Nanobody substitutions against a DUF4325 domain-containing protein

The starting design is a 125-residue nanobody (VHH) that sits with all three CDR loops against a DUF4325 domain-containing protein from Moraxellaceae. The complexes described here are computed models, and every binding outcome is a prediction drawn from them, not a measurement.

Target sequence, possibly one domain of the protein: MSDMIINIATDFYPRPAGRFSSDGEYTGQTFRENFLKPKLKVLQSSVGSHLVIDFTGVTMAGSSFLEEAFGGLVRNDQFSKDFLKKVLIIKSPRRPIIKERIETYIEEA

Starting binder: QVQLQESGGGLVQPGGSLRLSCAASGFNFKFHYMSWVRQAPGEGREWVSYIRPDNGGTYYADSVKGRFTIARDNVKNTLYLLMDSLKSDDTAVYYCARLVAVVGDTAPLELIDVWGQGTQVTVSS

Co-folded model of the target and the binder:
């Protein structure tokens, strides 16, 4: 199976913000539930495939958004940290701190 | 309850046109890849077209390229397939489908997680 790709700015929103779906439309919970979780469930039965999360064109990504979207995968959806580290590829070349923060949120969840 | 409900199929002469609609409910439609798949009598299912969540990217099987147009209305939660220049080979049941993911320009059938009931399109030969 080939890699799956999410282009956040075009597929979701260029300025995601907020933690829970009650906070607004383009929140961490909304992204996790509609984009991340369904794809990661498919990849649990695959070998060698990745989920690429491309932040190109994202102009703002707050800590609440990032922590809920990615930390919530461990906390709420019970994906293992080892699985997520193996499968997720974060592309954020203009803002490498986003990748670092996501990795920290997954590790500390 | 997640549901996809197609409509707009029917009998049409070769060279004619039809517009299929698919009403989506029970999920956040605008965040999902959507597709059309068809099945001719006695044959397997064939992917026809898919559209990205933001209504920006549309992709087609070679057999329909230039004749069919996929579109979506994210306010009305409706997927469309505009079929022009219909041929007898286009006779099939057409299914609206929700995709978990896509592979490049194509949509693997195994990545469909919700299917509609189908609508019959018949092009008289």
């Amino acid at each position: 199976m080939s890699d799956m790709i999410i282009n956040i700015a075009t597929d979701f929103y260029p300025r995601p913000a907020g933690r829970f779906s009650s906070d607004g439309e383009y929140t961490g919970q909304t992204f996790r539930e509609n984009f991340l979780k369904p794809k990661l469930k498919v990849l649990q039965s695959s070998v060698g495939s990745h989920l690429v999360i491309d932040f190109t064109g994202v102009t703002m990504a707050g800590s609440s958004f990032l922590e809920e979207a990615f930390g919530g995968l461990v906390r709420n959806d019970q994906f293992s940290k080892d699985f997520l580290k193996k499968v997720l590829i974060i592309k954020s070349p203009r803002r490498p701190i986003i990748k670092e923060r996501i990795e920290t949120y997954i590790e500390e969840a | 309850q997640v549901q996809l409900q197609e409509s707009g199929g029917g009998l049409v002469q070769p060279g004619g046109s039809l517009r299929l609609s698919c009403a989506a409910s029970g999920f956040n439609f605008k965040f999902h890849y959507m597709s059309w798949v068809r099945q001719a009598p006695g044959e397997g299912r064939e992917w026809v077209s898919y559209i990205r969540p933001d209504n920006g990217g549309t992709y087609y099987a070679d057999s329909v390229k230039g004749r069919f147009t996929i579109a979506r209305d994210n306010v009305k939660n409706t997927l469309y397939l505009l079929m022009d220049s219909l041929k007898s080979d286009d006779t099939a049941v057409y299914y609206c489908a929700r995709l978990v993911a896509v592979v490049g320009d194509t949509a693997p059938l195994e990545l469909i997680d919700v299917w509609g009931q189908g609508t019959q399109v018949t092009v008289s030969s």

Numbering runs sequentially along each chain and follows no antibody scheme. In CDR1, binder Phe31 lies against target Phe12, Tyr26, Thr30, Asn34 and Phe35, a largely helical patch. Beside it, binder Lys30 forms a salt bridge with target Glu25 and a hydrogen bond to Tyr26, while binder His32 hydrogen-bonds to target Asn34. In CDR2, Arg52 pairs with target Asp11, and Asp54 rests on target Thr10. CDR3 places Val100 against target Pro38 and Lys39, Ala101 against target Met4, and Leu111 against target Met1.

1. Relative to the starting design, alanine in place of Gly57 probably binds far worse. This CDR2 glycine makes no lasting contact with the target, yet the alanine variant cannot be placed reliably. The contacts do not explain the loss, though the loop may need a backbone shape that only glycine adopts easily.

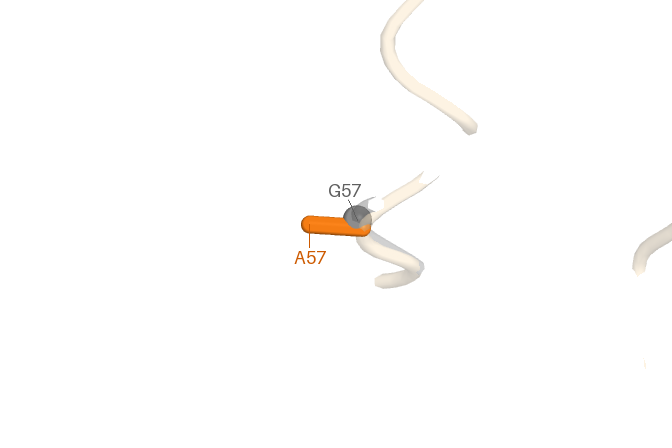
Alanine in place of Gly57, overlaid on the earlier pose with no target residue near enough to draw; close-ups show old side chains in gray, new ones in orange and target residues in blue. Only one of the repeated predictions is pictured each time, with dashes for its possible hydrogen bonds; the description keeps to bonds found in a majority of the models.

2. The binder is changed by tryptophan in place of Val100, and what follows for predicted binding is a large impairment. In CDR3, valine sits against the helical target residues Pro38 and Lys39, with a backbone hydrogen bond to the lysine. The tryptophan variant has no dependable placement, which suggests that its bulky rings do not fit where the backbone comes so close.

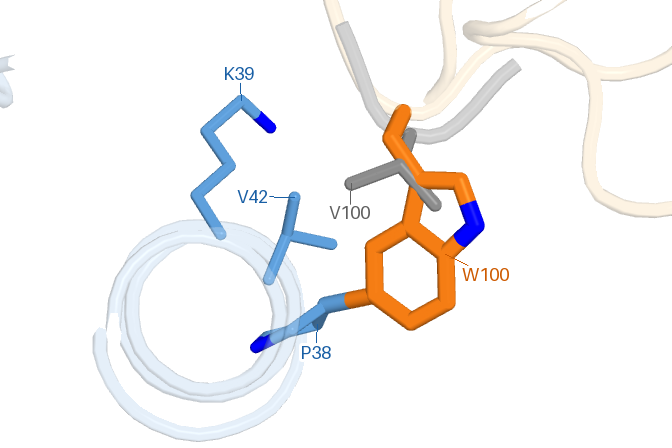
Tryptophan in place of Val100, with target Pro38, Lys39 and Val42.

3. Following the substitution of valine in place of Leu111, the target is expected to be bound less well than by the current lead. The CDR3 leucine reaches Met1 at the target's N-terminus, whereas the valine variant's position is uncertain. Both side chains are hydrophobic, so the shorter reach or earlier branching of valine may be responsible.

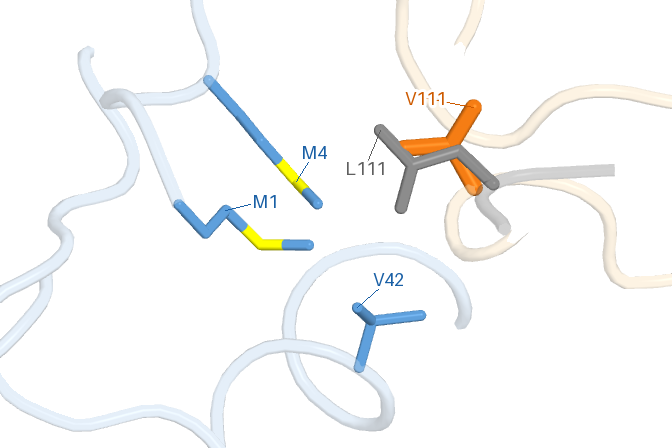
Valine in place of Leu111, with target Met1, Met4 and Val42.

4. For tyrosine in place of Phe31, the prediction is far worse binding. The CDR1 phenylalanine nestles among the target's aromatic Phe12, Tyr26 and Phe35, along with Thr30 and Asn34. Tyrosine keeps the ring, but no convincing complex emerges. Its added hydroxyl may lack room, or may be buried without a hydrogen-bond partner.

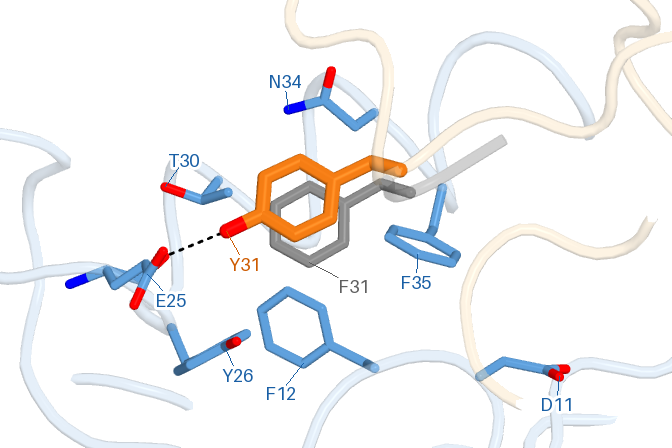
Tyrosine in place of Phe31, with target residues including Phe12, Tyr26 and Phe35.

5. With glycine in place of Phe31, the binder is predicted to underperform the current lead by a wide margin. Glycine removes the whole side chain that meets the target's aromatic patch, and the binder has no settled position. Lost hydrophobic packing is the likely cause, perhaps compounded by a more flexible CDR1.

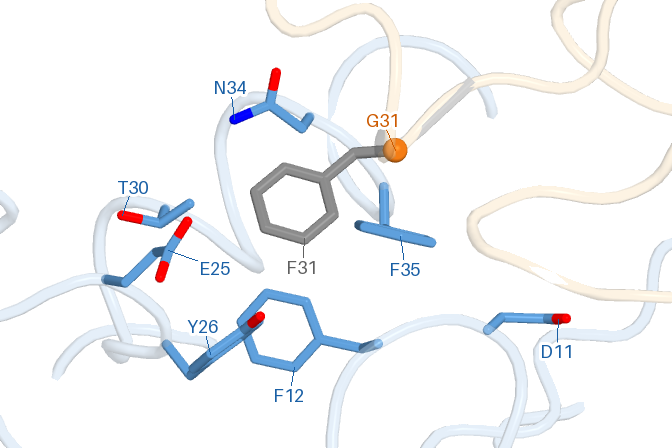
Glycine in place of Phe31, overlaid on the earlier pose beside target Phe12, Tyr26 and Phe35.

6. The binder is altered by isoleucine in place of Phe31, and its modelled grip on the target is greatly loosened. No reliable arrangement replaces the ring's contacts with target Phe12, Tyr26 and Phe35. Hydrophobic character alone seems insufficient, as a branched aliphatic group cannot reproduce the flat face and reach of phenylalanine.

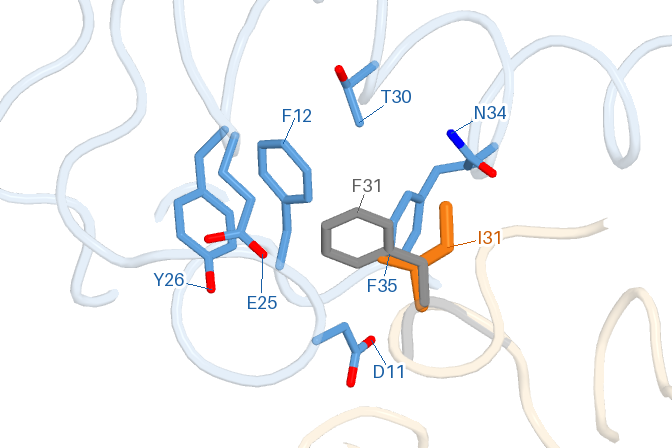
Isoleucine in place of Phe31, overlaid on the earlier pose beside target Phe12, Tyr26 and Phe35.

7. Relative to the current lead, alanine in place of Thr58 probably binds about the same. Neither residue keeps a contact with the target from this CDR2 position, so the threonine's hydroxyl and methyl groups appear dispensable. The substitution is not kept, and the starting design remains the current lead.

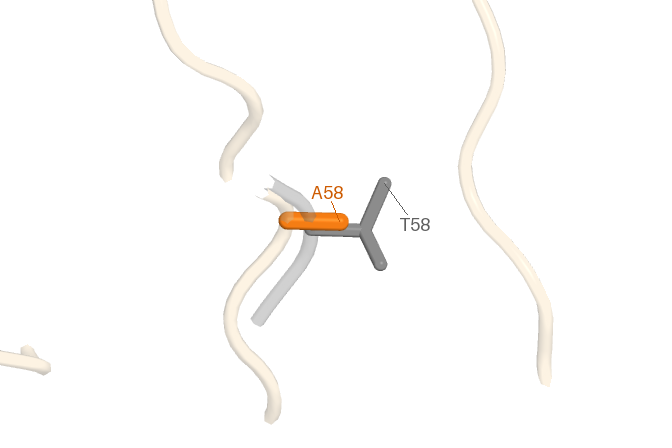
Alanine in place of Thr58, with no target residue near enough to draw.

8. The binder is changed by glutamine in place of His32, and predicted binding is enhanced. The CDR1 histidine hydrogen-bonds to target Asn34, which glutamine only grazes. New contacts appear elsewhere: binder Tyr33 meets target Lys39, and binder Pro53 meets target Asp11 and Phe35. Giving up the hydrogen bond for a more flexible side chain may let these neighbours settle closer. This variant becomes the current lead.

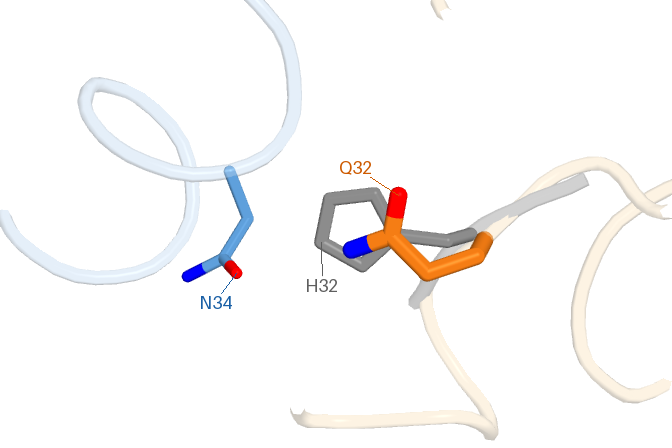
Glutamine in place of His32, with target Asn34.

9. Following the substitution of histidine in place of Tyr33, the target is expected to be bound far less well than by the current lead. The CDR1 tyrosine hydrogen-bonds to target Asp11 and leans on Lys39, while histidine scarcely reaches Asp11. Binder Pro53 also loses target Phe35, and binder Ala101 loses target Lys39. The longer phenolic side chain seems to support the surrounding interface as well as its own bond.

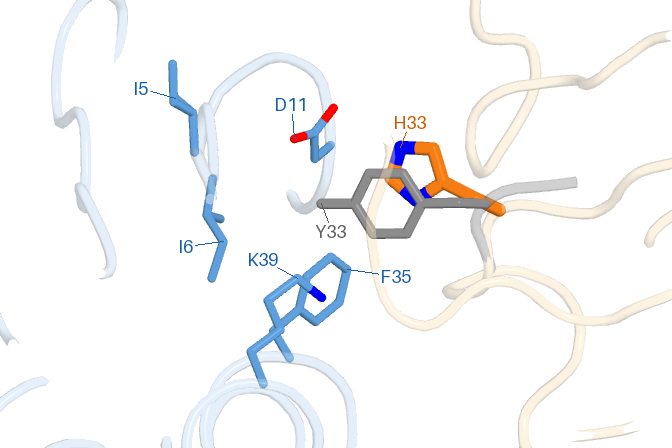
Histidine in place of Tyr33, with target Ile5, Ile6, Asp11, Phe35 and Lys39.

10. For alanine in place of Pro53, the prediction is no real difference in binding. Alanine rests against target Asp11 and Phe35 just as the CDR2 proline does. A small nonpolar side chain appears sufficient here, even without the backbone restraint of the proline ring. The current lead retains proline.

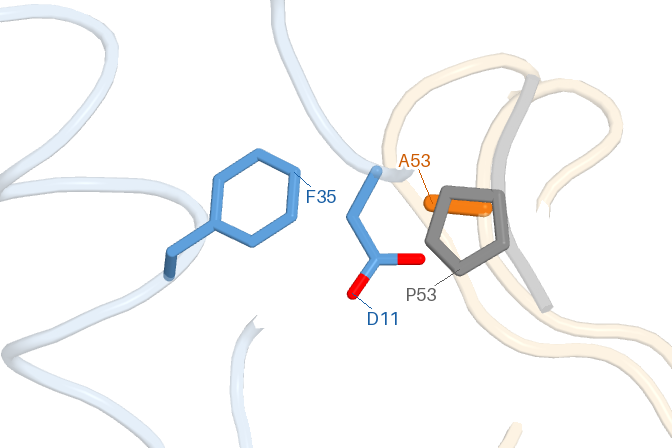
Alanine in place of Pro53, with target Asp11 and Phe35.

11. With valine in place of Phe31, the binder is predicted to fall far short of the current lead. Phenylalanine still occupies the same aromatic patch now that binder Gln32 is beside it, and the valine variant cannot be positioned with confidence. Smaller than isoleucine and similarly branched, valine presumably leaves much of the ring's space empty.

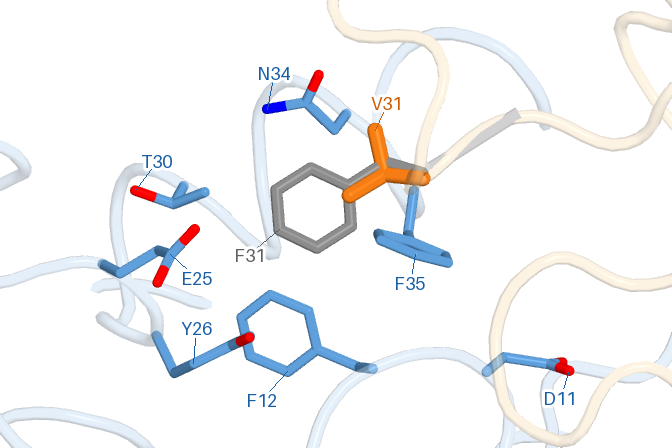
Valine in place of Phe31, overlaid on the earlier pose beside target Phe12, Tyr26 and Phe35.

12. The binder is altered by lysine in place of Phe31, and its computed hold on the target is much weakened. The ring's packing gives way to a poorly defined complex. Lysine is long enough to enter the patch, but it offers no flat surface and would probably carry a charge into largely nonpolar surroundings.

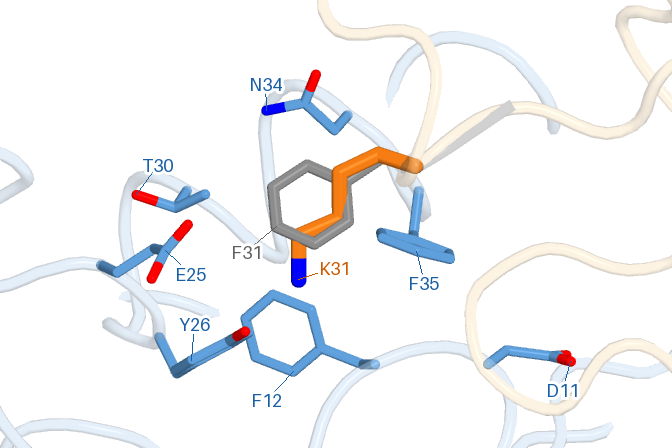
Lysine in place of Phe31, overlaid on the earlier pose beside target Phe12, Tyr26 and Phe35.

13. Relative to the current lead, asparagine in place of Lys30 is predicted to bind far worse. The CDR1 lysine engages a target loop through a salt bridge to Glu25 and a hydrogen bond to Tyr26. With asparagine, the binder finds no trustworthy position. The neutral amide cannot form the salt bridge and is probably too short to reach the loop in the same way.

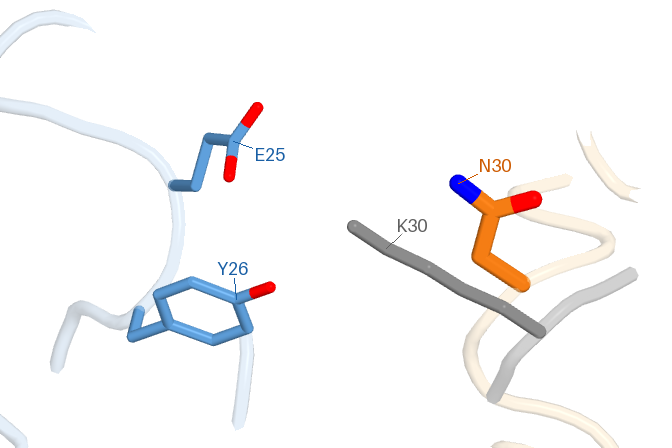
Asparagine in place of Lys30, with target Glu25 and Tyr26.

14. The binder is changed by methionine in place of Val103, with essentially no net effect on predicted binding. The CDR3 valine touches target Ser2, and methionine keeps that contact while extending to target Met4. The extra packing may be offset by the cost of ordering a flexible side chain. The substitution is not carried forward.

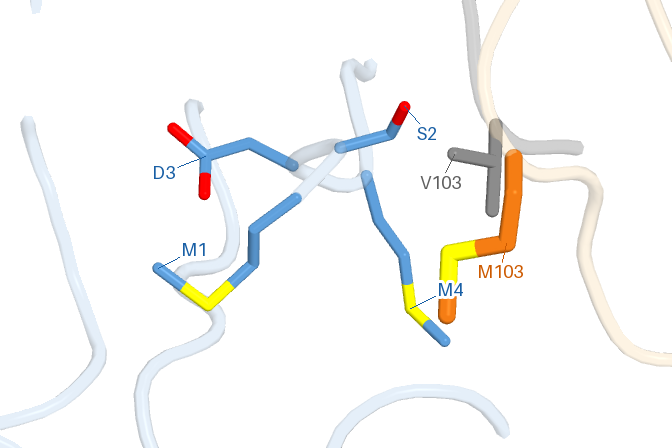
Methionine in place of Val103, with target Met1, Ser2, Asp3 and Met4.

15. Following the substitution of threonine in place of Phe31, the target is expected to be bound far more weakly than by the current lead. Small and polar, threonine is a poor stand-in for a ring lying against target Phe12, Tyr26 and Phe35, and no clear binding arrangement results. Together with the earlier replacements, this points to a site that selects for the size, flatness and nonpolar character of phenylalanine.

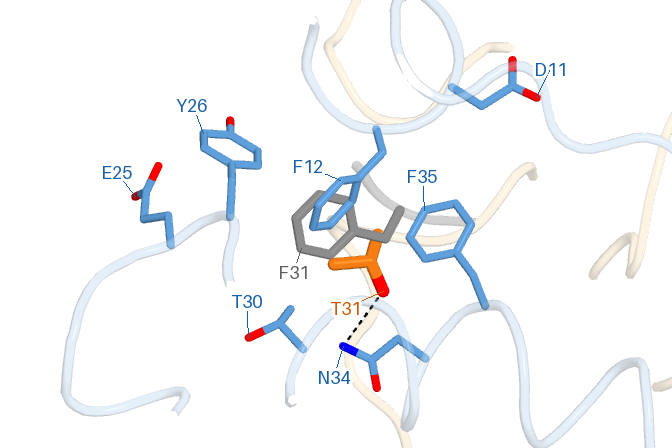
Threonine in place of Phe31, with target residues including Phe12, Tyr26 and Phe35.

16. For threonine in place of Val103, the prediction is better binding. Valine contacts target Ser2, while threonine meets both Ser2 and Asp3. Next door, binder Val102 gains a backbone-to-backbone hydrogen bond with Ile5 in a target strand. Threonine keeps the shape of valine but swaps a methyl for a hydroxyl, which may suit this polar stretch better than either valine or methionine. The variant, carrying Gln32 and Thr103, becomes the current lead.

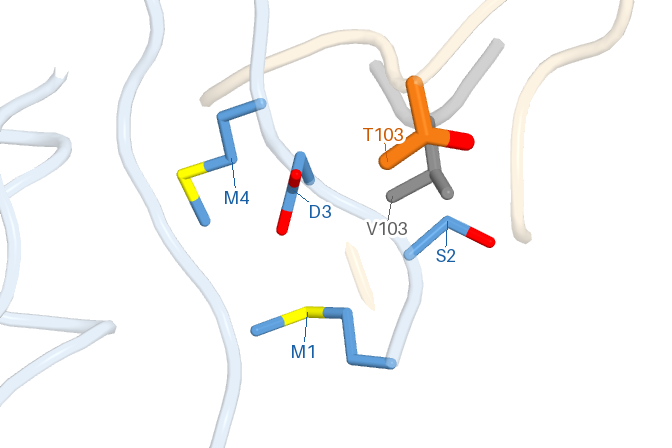
Threonine in place of Val103, with target Met1, Ser2, Asp3 and Met4.

17. With glycine in place of Asp54, the binder is predicted to outbind the current lead by a large margin. In that lead the CDR2 aspartate only brushes target Thr10 and Asp11, and glycine does the same, so the contacts do not account for the gain. Removing a negative charge near target Asp11 may relieve repulsion, or glycine may allow a more favorable loop shape. The substitution is kept.

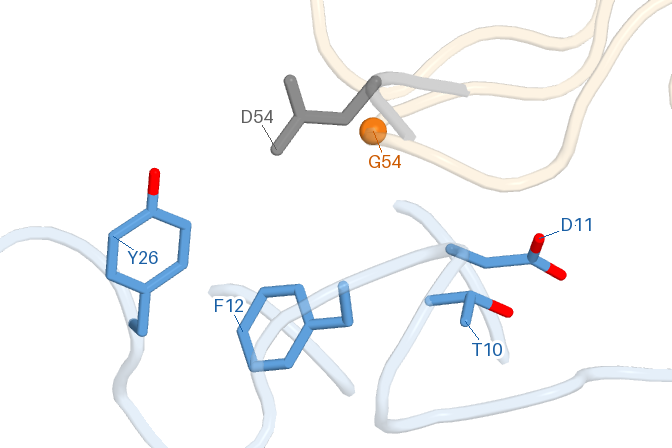
Glycine in place of Asp54, with target Thr10, Asp11, Phe12 and Tyr26.

The best design overall carries glutamine in place of His32, glycine in place of Asp54 and threonine in place of Val103. It is predicted to bind far better than the starting design, and its interface is modelled with confidence.

Final binder: QVQLQESGGGLVQPGGSLRLSCAASGFNFKFQYMSWVRQAPGEGREWVSYIRPGNGGTYYADSVKGRFTIARDNVKNTLYLLMDSLKSDDTAVYYCARLVAVTGDTAPLELIDVWGQGTQVTVSS

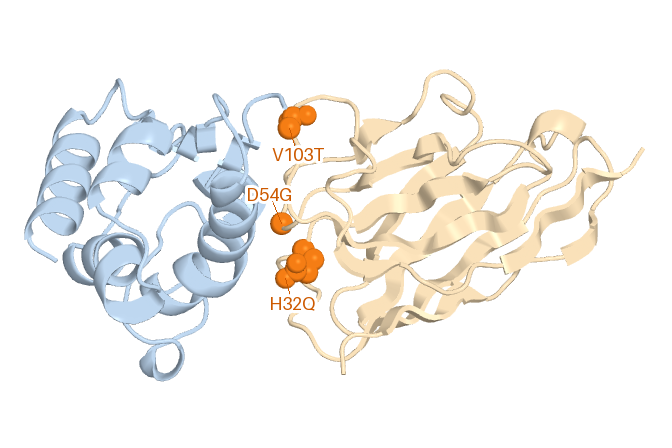
The whole final complex, with the target in pale blue, the binder in pale orange and the side chains that differ from the start as orange spheres.

The predictions favor a binder anchored through CDR1. It has phenylalanine at position 31 for the patch around target Phe12, Tyr26 and Phe35, a long, positive lysine at 30 for target Glu25, and tyrosine at 33 to hydrogen-bond to target Asp11 while lying against Phe35 and Lys39. At 32, glutamine is preferred to histidine despite making less direct contact.

In CDR2, they favor glycine at 54 and 57 and a small nonpolar residue at 53, while 58 accepts threonine or alanine. The final model also has binder Arg52 engaging target Asp11 and the backbone of Ile5, and a backbone hydrogen bond between binder Asn55 and target Thr10, though no variant tests either position. In CDR3, they favor compact valine at 100 against the target helix, leucine at 111 for target Met1, and small, polar threonine at 103 beside target Ser2 and Asp3, with binder Ala101 and Val102 meeting the adjoining strand.

The changes to avoid, on these predictions, are replacing Phe31, even with tyrosine, shortening the side chains at 30, 33 or 111, adding a bulky ring at 100 and giving position 57 a side chain.